The target is a cysteine-rich CPCC domain-containing protein from Actinomycetes.

Target sequence: MDTPAKYPCPCCGHRTYTERPGSYEICSVCFWEDDDIQLRWPDRPGGANSLSLIDAQRAYAEMGAMEYRFTGIVRMAAPDEPLDDGWRPIDLTVDDFEPMGTGHAPWPADPTALYWWRPTFWRRRS

Starting nanobody, numbered sequentially: QVQLVESGGGLVQAGGSLRLSCAASGRTSSIDLVGWFRQAPGKERDIVAAIKRRRGKAYYADSVKGRFTISRDNAKNTVYLQMNSLKPEDTAVYYCNAEYVDDETYEYYDSWGQGTQVTVSS

Here is the predicted structure of the unmutated complex.
Amino acid sequence: MDTPAKYPCPCCGHRTYTERPGSYEICSVCFWEDDDIQLRWPDRPGGANSLSLIDAQRAYAEMGAMEYRFTGIVRMAAPDEPLDDGWRPIDLTVDDFEPMGTGHAPWPADPTALYWWRPTFWRRRS
Amino acid sequence: QVQLVESGGGLVQAGGSLRLSCAASGRTSSIDLVGWFRQAPGKERDIVAAIKRRRGKAYYADSVKGRFTISRDNAKNTVYLQMNSLKPEDTAVYYCNAEYVDDETYEYYDSWGQGTQVTVSS
């Protein structure tokens, strides 16, 4: 019986990570590497992952991996790897992400505040 | 730039073993991922195994788990694929792929080797 406390992969939504954002763990379900730069700026390619998070989400939905070349090395989510509560892909019409450029806000103290689908999302209007 | 040279392919009987080598030269300190892919006649190129720099965990296609082992020798800038218990369906051209990022520009690049033939006879 493995330890519980699993964190969601932002590409596929399944709780496959054992550490908070920025761990560089690779999701066994979709092969997304946990790069918190690409989570904070999800339209940025060329981090730990060649695709941006937004493009990786599309690839996962279409072919079952964050990139076609990894489809043979990933697996289906295990029963103890459920979707995070309220999970959904990024929707730029409602999700407010900081633009990449000059003068960035400090990083949130709790990096799980970067999870756009949660009520605790750090940029959620209140 | 990174250049890759594969070696170690050949003809082997089913149940046998081979060790493939992928020697890297050039900007090898920038390499983040090394993968082995294979392409059988009439099929698309499929990933077989991969290893990432930061966590060092190896990943395998289901068809090779328990039989193949990917490993890295950083002193020699070489990645190996140890292939045991070979089956006729392992017959393919095996390609090494290295992905790397430029630390200054954050641009993402990859390089492929020319491939090495592995033929497994029954």

All structures here are computer models, and every effect on binding is predicted from them, not measured.

The first step pairs Y59I with Y108R. The binder's Tyr59 rests on target Ile26, Phe31 and Ile73, and its Tyr108 on target Gly46, Asn49 and Ser50. As a result of these substitutions, predicted affinity decreases. The variant cannot be placed reliably, and either lost ring could be responsible.

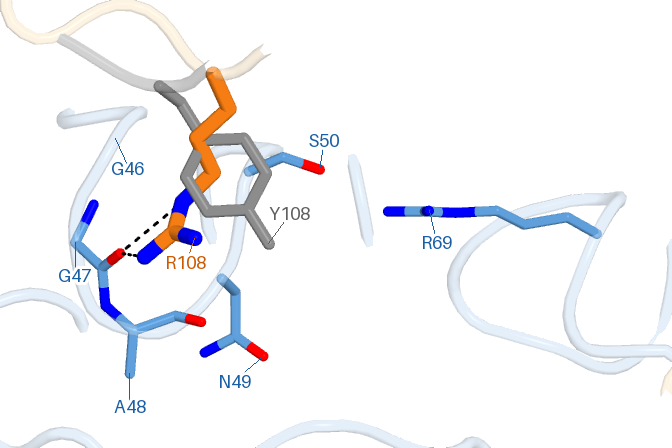
Y108R near target Gly46, Asn49 and Ser50, with the old side chain gray, the new one orange and target residues blue. Dashes in these pictures mark polar contacts in a single prediction; the text goes by what most predictions agree on, which may be fewer bonds.

Next come R54I and E99V. Binder Arg54 lies against target Tyr24, while binder Glu99 forms a salt bridge with target Arg69. The pair is predicted to impair binding. The resulting pose is uncertain; valine cannot pair with a charge, but its share of the loss is unknown.

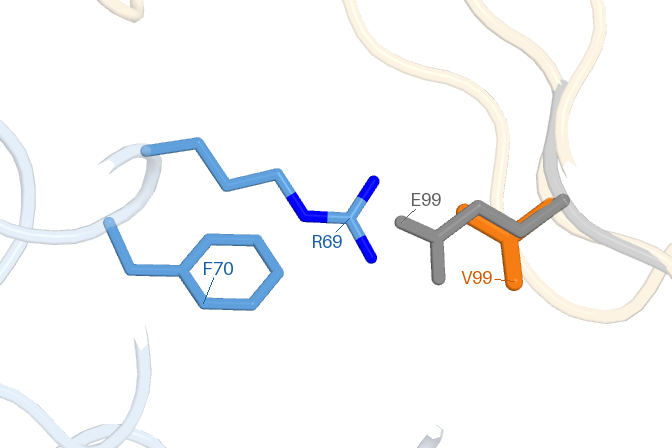
E99V laid onto the earlier pose, near target Arg69 and Phe70.

A50G removes a binder methyl group that only grazes target Phe31 and Ile73. Seemingly, this variant's predicted affinity is much lower than the starting design's. No dependable pose emerges. Such light contact hardly explains the loss, though glycine may loosen the backbone or leave a cavity.

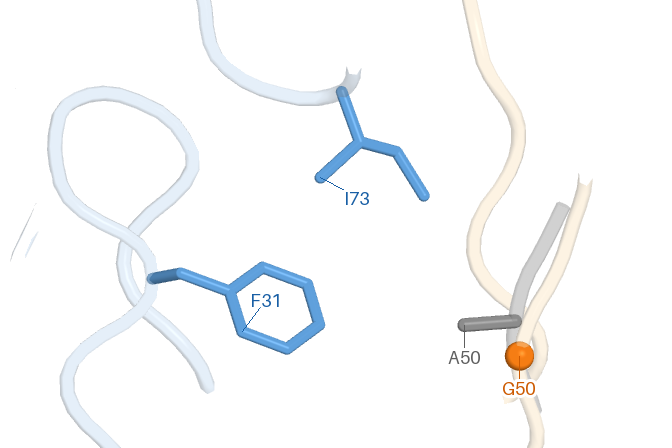
A50G beside target Phe31 and Ile73.

R55K and Y59S follow. Binder Arg55 bridges to target Glu19, hydrogen-bonds to the Ser23 backbone and touches Tyr24 and Glu25; binder Tyr59 covers target Ile26, Phe31 and Ile73. With both substitutions, predicted affinity increases, making this the best design so far. Lys55 keeps only the Ser23 and Tyr24 contacts, and Ser59 only Ile73, so the contacts do not explain the gain.

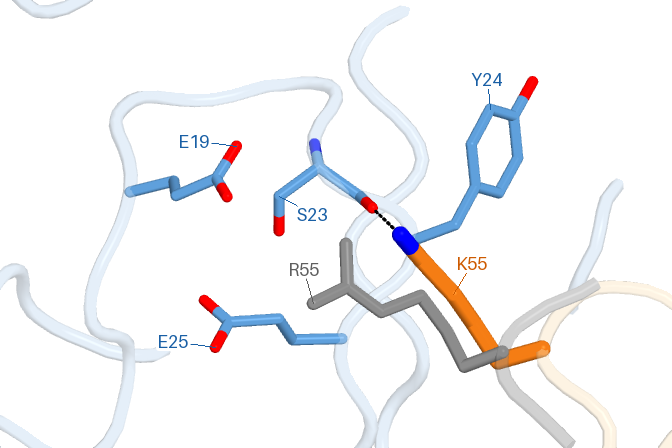
R55K with target Glu19, Ser23, Tyr24 and Glu25.

Y108Q replaces the binder ring that lies along target Gly46, Asn49 and Ser50 and now hydrogen-bonds to the Gly47 backbone. It is expected to weaken binding. Glutamine reaches only Ser50, touching it and bonding to its backbone, which suggests that this loop needs broader cover.

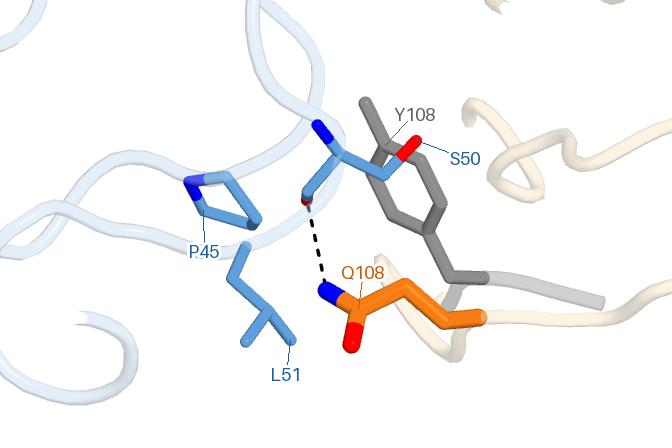
Y108Q near target Pro45, Ser50 and Leu51, with the old binder laid onto the new pose.

In the L33F and D110E step, binder Leu33 starts against target Phe31 and Phe70, and binder Asp110 in a salt bridge with target Arg69. The variant's modelled affinity is about that of the best design so far, and it is not kept. Phe33 touches only Phe70 and Glu110 loses the bridge, so those lost contacts may be dispensable.

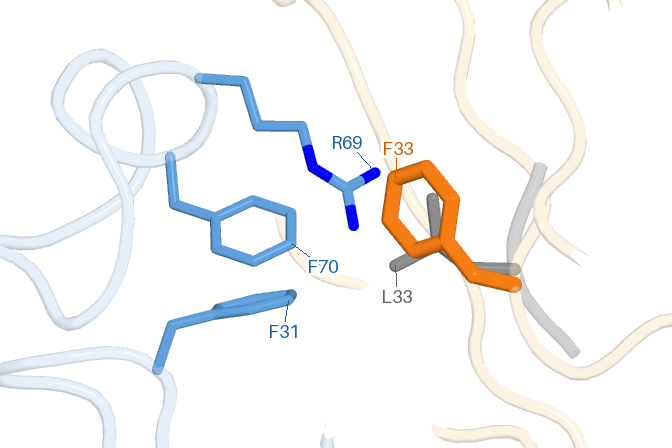
L33F with target Phe31, Arg69 and Phe70.

S30D alters a binder residue with no lasting target contact. After this substitution, predicted affinity holds, and it is set aside. Asp30 also stays clear of the target, which may be why little changes. Elsewhere, binder Val101 and Tyr106 gain contacts, and binder Asp32 leaves the like-charged target Glu33, without evident benefit.

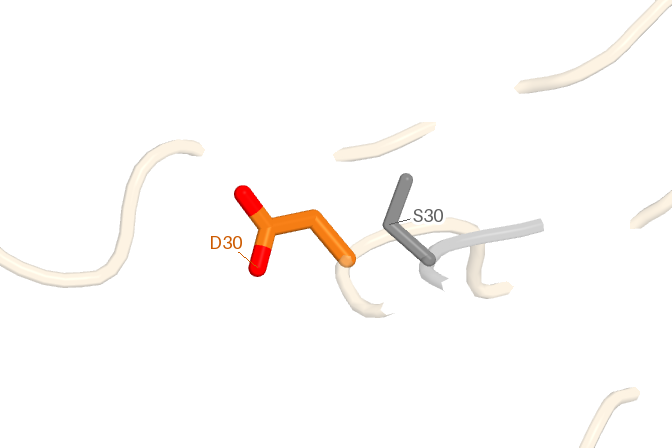
S30D, with no target residue close enough to draw.

Y106F and Y108L change two tyrosines in the binder's CDR3 loop. Tyr106 brushes target Gly46, while Tyr108 spans the target's Gly46 to Ser50 stretch. Together they are predicted to impair binding. Phe106 skims Pro45, and Leu108 meets Ser50 and Leu51. Leucine's poorer cover of the loop may matter, though either substitution could contribute.

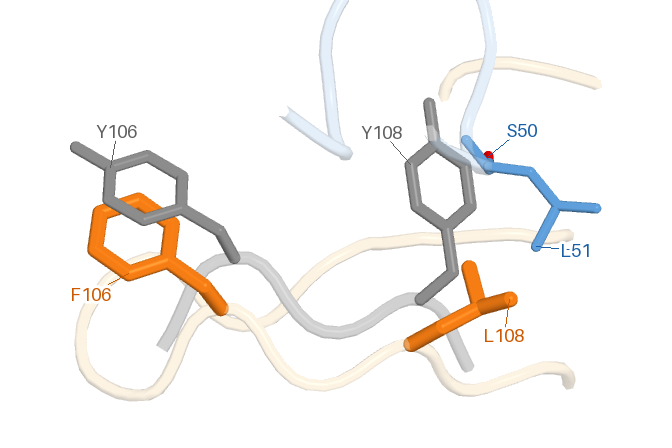
Y108L and Y106F near target Ser50 and Leu51, with the old binder laid onto the new pose.

Y108D puts a short acid in place of the same binder Tyr108. This variant's modelled affinity appears far below that of the best design so far. Only the contact with target Ser50 survives. Aspartate likely covers too little, and its charge may be costly to shield from water.

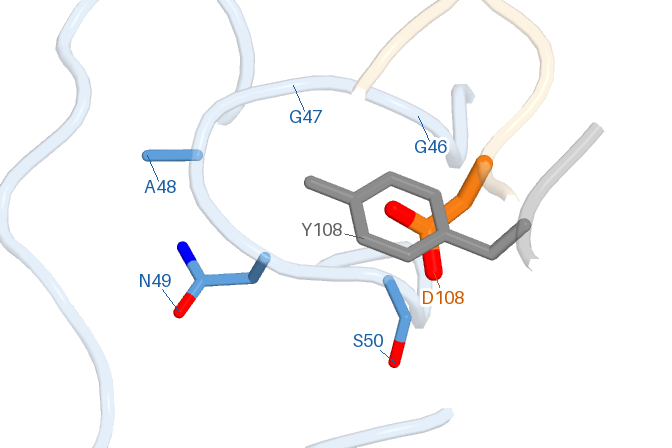
Y108D beside target Gly46 through Ser50.

S30D returns, now with R53W; neither original binder residue holds a steady target contact. As a result of the pair, predicted affinity rises, and this becomes the best design so far. Neither new residue engages the target, but binder Asp32 trades its closeness to target Glu33 for a hydrogen bond to Ser50. Binder Arg54 leaves target Tyr24 for the Gly47 backbone, and binder Lys57 meets target Ile26. Since S30D alone was neutral, Trp53 plausibly helps indirectly, perhaps together with Asp30.

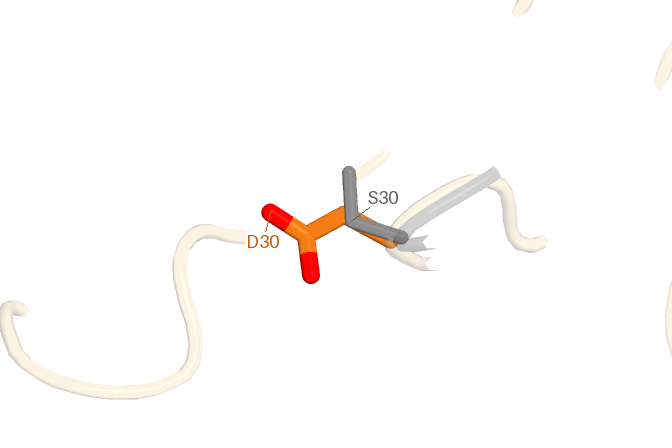
S30D with the old binder laid onto the new pose, and no target residue close enough to draw.

K55V and D110S replace binder Lys55, which leans on target Tyr24, and binder Asp110, which pairs with target Arg69. They are expected to impair binding greatly. Both contacts vanish, the pose shifts, and binder Lys52 loses its hydrogen bond to the target's Ala48 backbone. Losing the Asp110 bridge was tolerated earlier, so that alone seems an insufficient explanation.

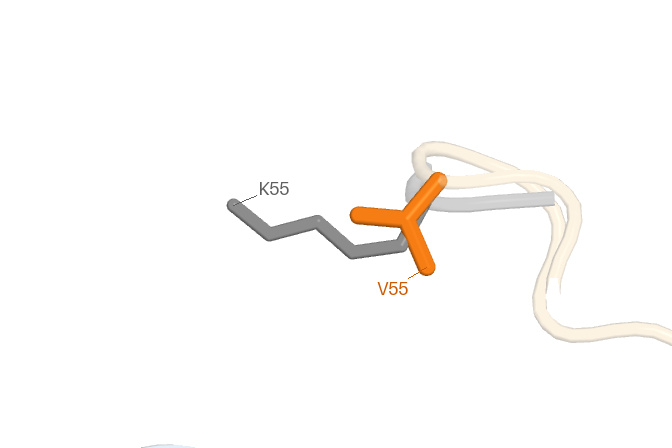
K55V with the old binder laid onto the new pose, and no target residue close enough to draw.

Y106F alone removes the hydroxyl from binder Tyr106, which now sits against target Pro45 and Met100. Its predicted affinity is lower than that of the best design so far. Phe106 makes no lasting contact, so the polar tip may help seat the ring.

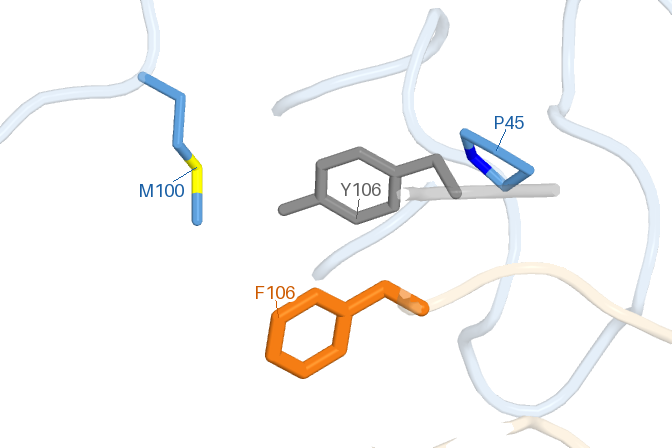
Y106F with target Pro45 and Met100.

K55R and Y106G alter the binder residues touching target Tyr24 and target Pro45 and Met100, respectively. With these substitutions, computed affinity falls. Arg55 keeps Tyr24 and adds a salt bridge to Glu33, while Gly106 scarcely reaches Pro45. The missing ring may outweigh the new bridge, or arginine may itself fit less well.

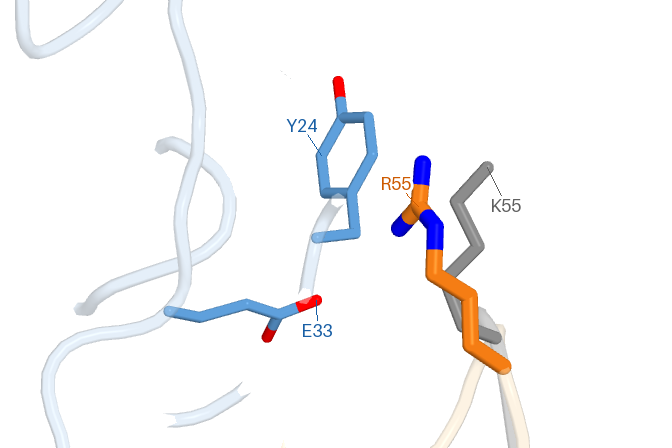
K55R with target Tyr24 and Glu33.

S59Y restores the binder's original tyrosine where serine now touches target Phe31 and Ile73. It is predicted to improve binding, and the variant becomes the best design so far. The ring adds target Ile26, likely filling this hydrophobic patch better. The pose shifts too: binder Lys52 bonds to the target's Tyr24 backbone, binder Leu33 moves onto target Ile26, and binder Asp32 returns near target Glu33. In hindsight, the earlier paired gain may have come from R55K.

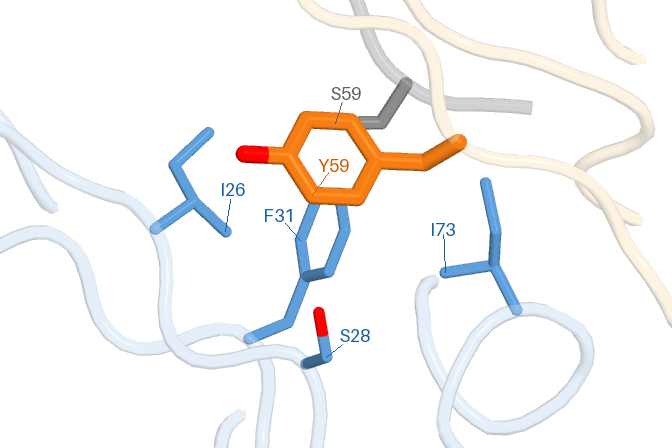
S59Y with target Ile26, Ser28, Phe31 and Ile73.

K52W comes with D110W. Binder Lys52 bonds to the target's Tyr24 backbone, touches Ile26 and bridges to Glu33; binder Asp110 now only grazes target Arg69. Seemingly, the variant's predicted affinity is far lower than that of the best design so far. Trp52 lies on Tyr24, Glu25 and Ile26 in a shifted pose, while Trp110 finds no steady partner. Losing lysine's polar bonds is a plausible cause, though it is not isolated.

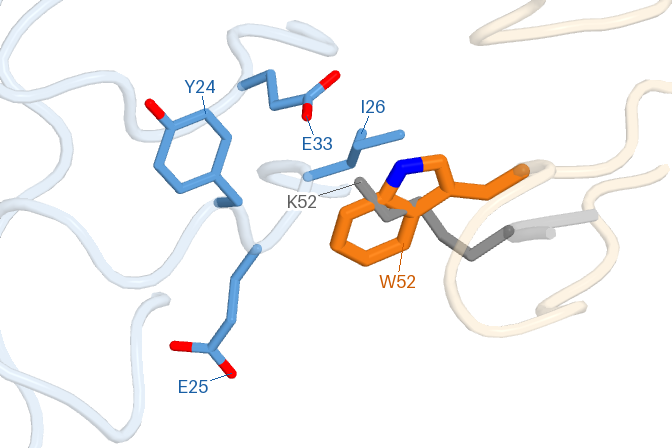
K52W with target Tyr24, Glu25, Ile26 and Glu33.

Y106E and Y108W revisit CDR3. Binder Tyr106 touches target Ile37 and bonds through its backbone to Arg44 and Gly47; binder Tyr108 covers target Gly46, Asn49 and Ser50 and hydrogen-bonds to Arg69. After both substitutions, predicted affinity holds, and they are not carried forward. Glu106 retains the Gly47 bond, and Trp108 touches all four of tyrosine's partners, suggesting that another broad ring can serve.

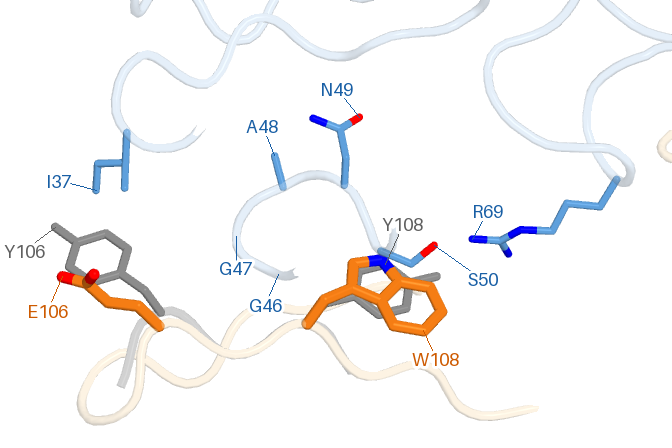
Y108W and Y106E with target Ile37, Gly46 through Ser50, and Arg69.

D32G and Y59M replace binder Asp32, near the like-charged target Glu33, and binder Tyr59, on target Ile26, Phe31 and Ile73. They are predicted to weaken binding sharply. Gly32 has no steady contact and Met59 keeps all three partners, but binder Lys52 and Tyr106 each lose a hydrogen bond. Glycine's flexibility or the missing ring may outweigh any relief from repulsion.

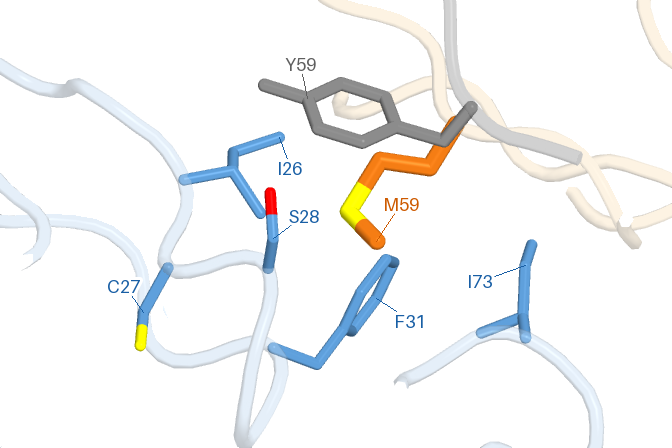
Y59M with target Ile26, Phe31 and Ile73.

The best design overall carries S30D, R53W and R55K, with Tyr59 restored. It is predicted to bind far better than the start, through a confidently modelled interface.

Final sequence: QVQLVESGGGLVQAGGSLRLSCAASGRTSDIDLVGWFRQAPGKERDIVAAIKWRKGKAYYADSVKGRFTISRDNAKNTVYLQMNSLKPEDTAVYYCNAEYVDDETYEYYDSWGQGTQVTVSS

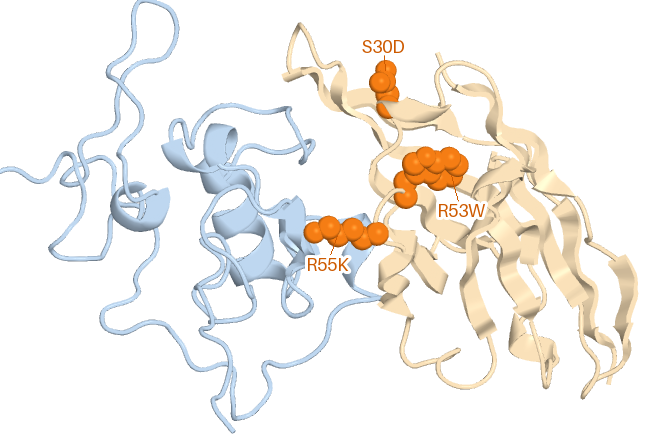
The final complex, with the target pale blue, the binder pale orange and side chains that differ from the start as orange spheres.

The predictions favor covering the target's hydrophobic patch: binder Tyr59 on Ile26, Phe31 and Ile73, with binder Leu33 on Ile26 and binder Ile47 on Phe70, Gly72 and Ile73. They also favor a broad aromatic at binder position 108, across target Gly46 to Ser50. Tyrosine is preferred to phenylalanine at binder position 106, whose backbone bonds to target Arg44 and Gly47.

The modelled salt bridges, binder Lys52 to target Glu33 and binder Glu99 to target Arg69, look worth preserving, although neither was tested alone. The favored design also keeps binder Ala50, Trp53 and Lys55, whose contacts say little about their value. The predictions argue against glycine at binder position 50 and smaller, nonaromatic residues at 108, especially aspartate. They also give no support to replacing binder Asp32 merely because it sits near a like charge.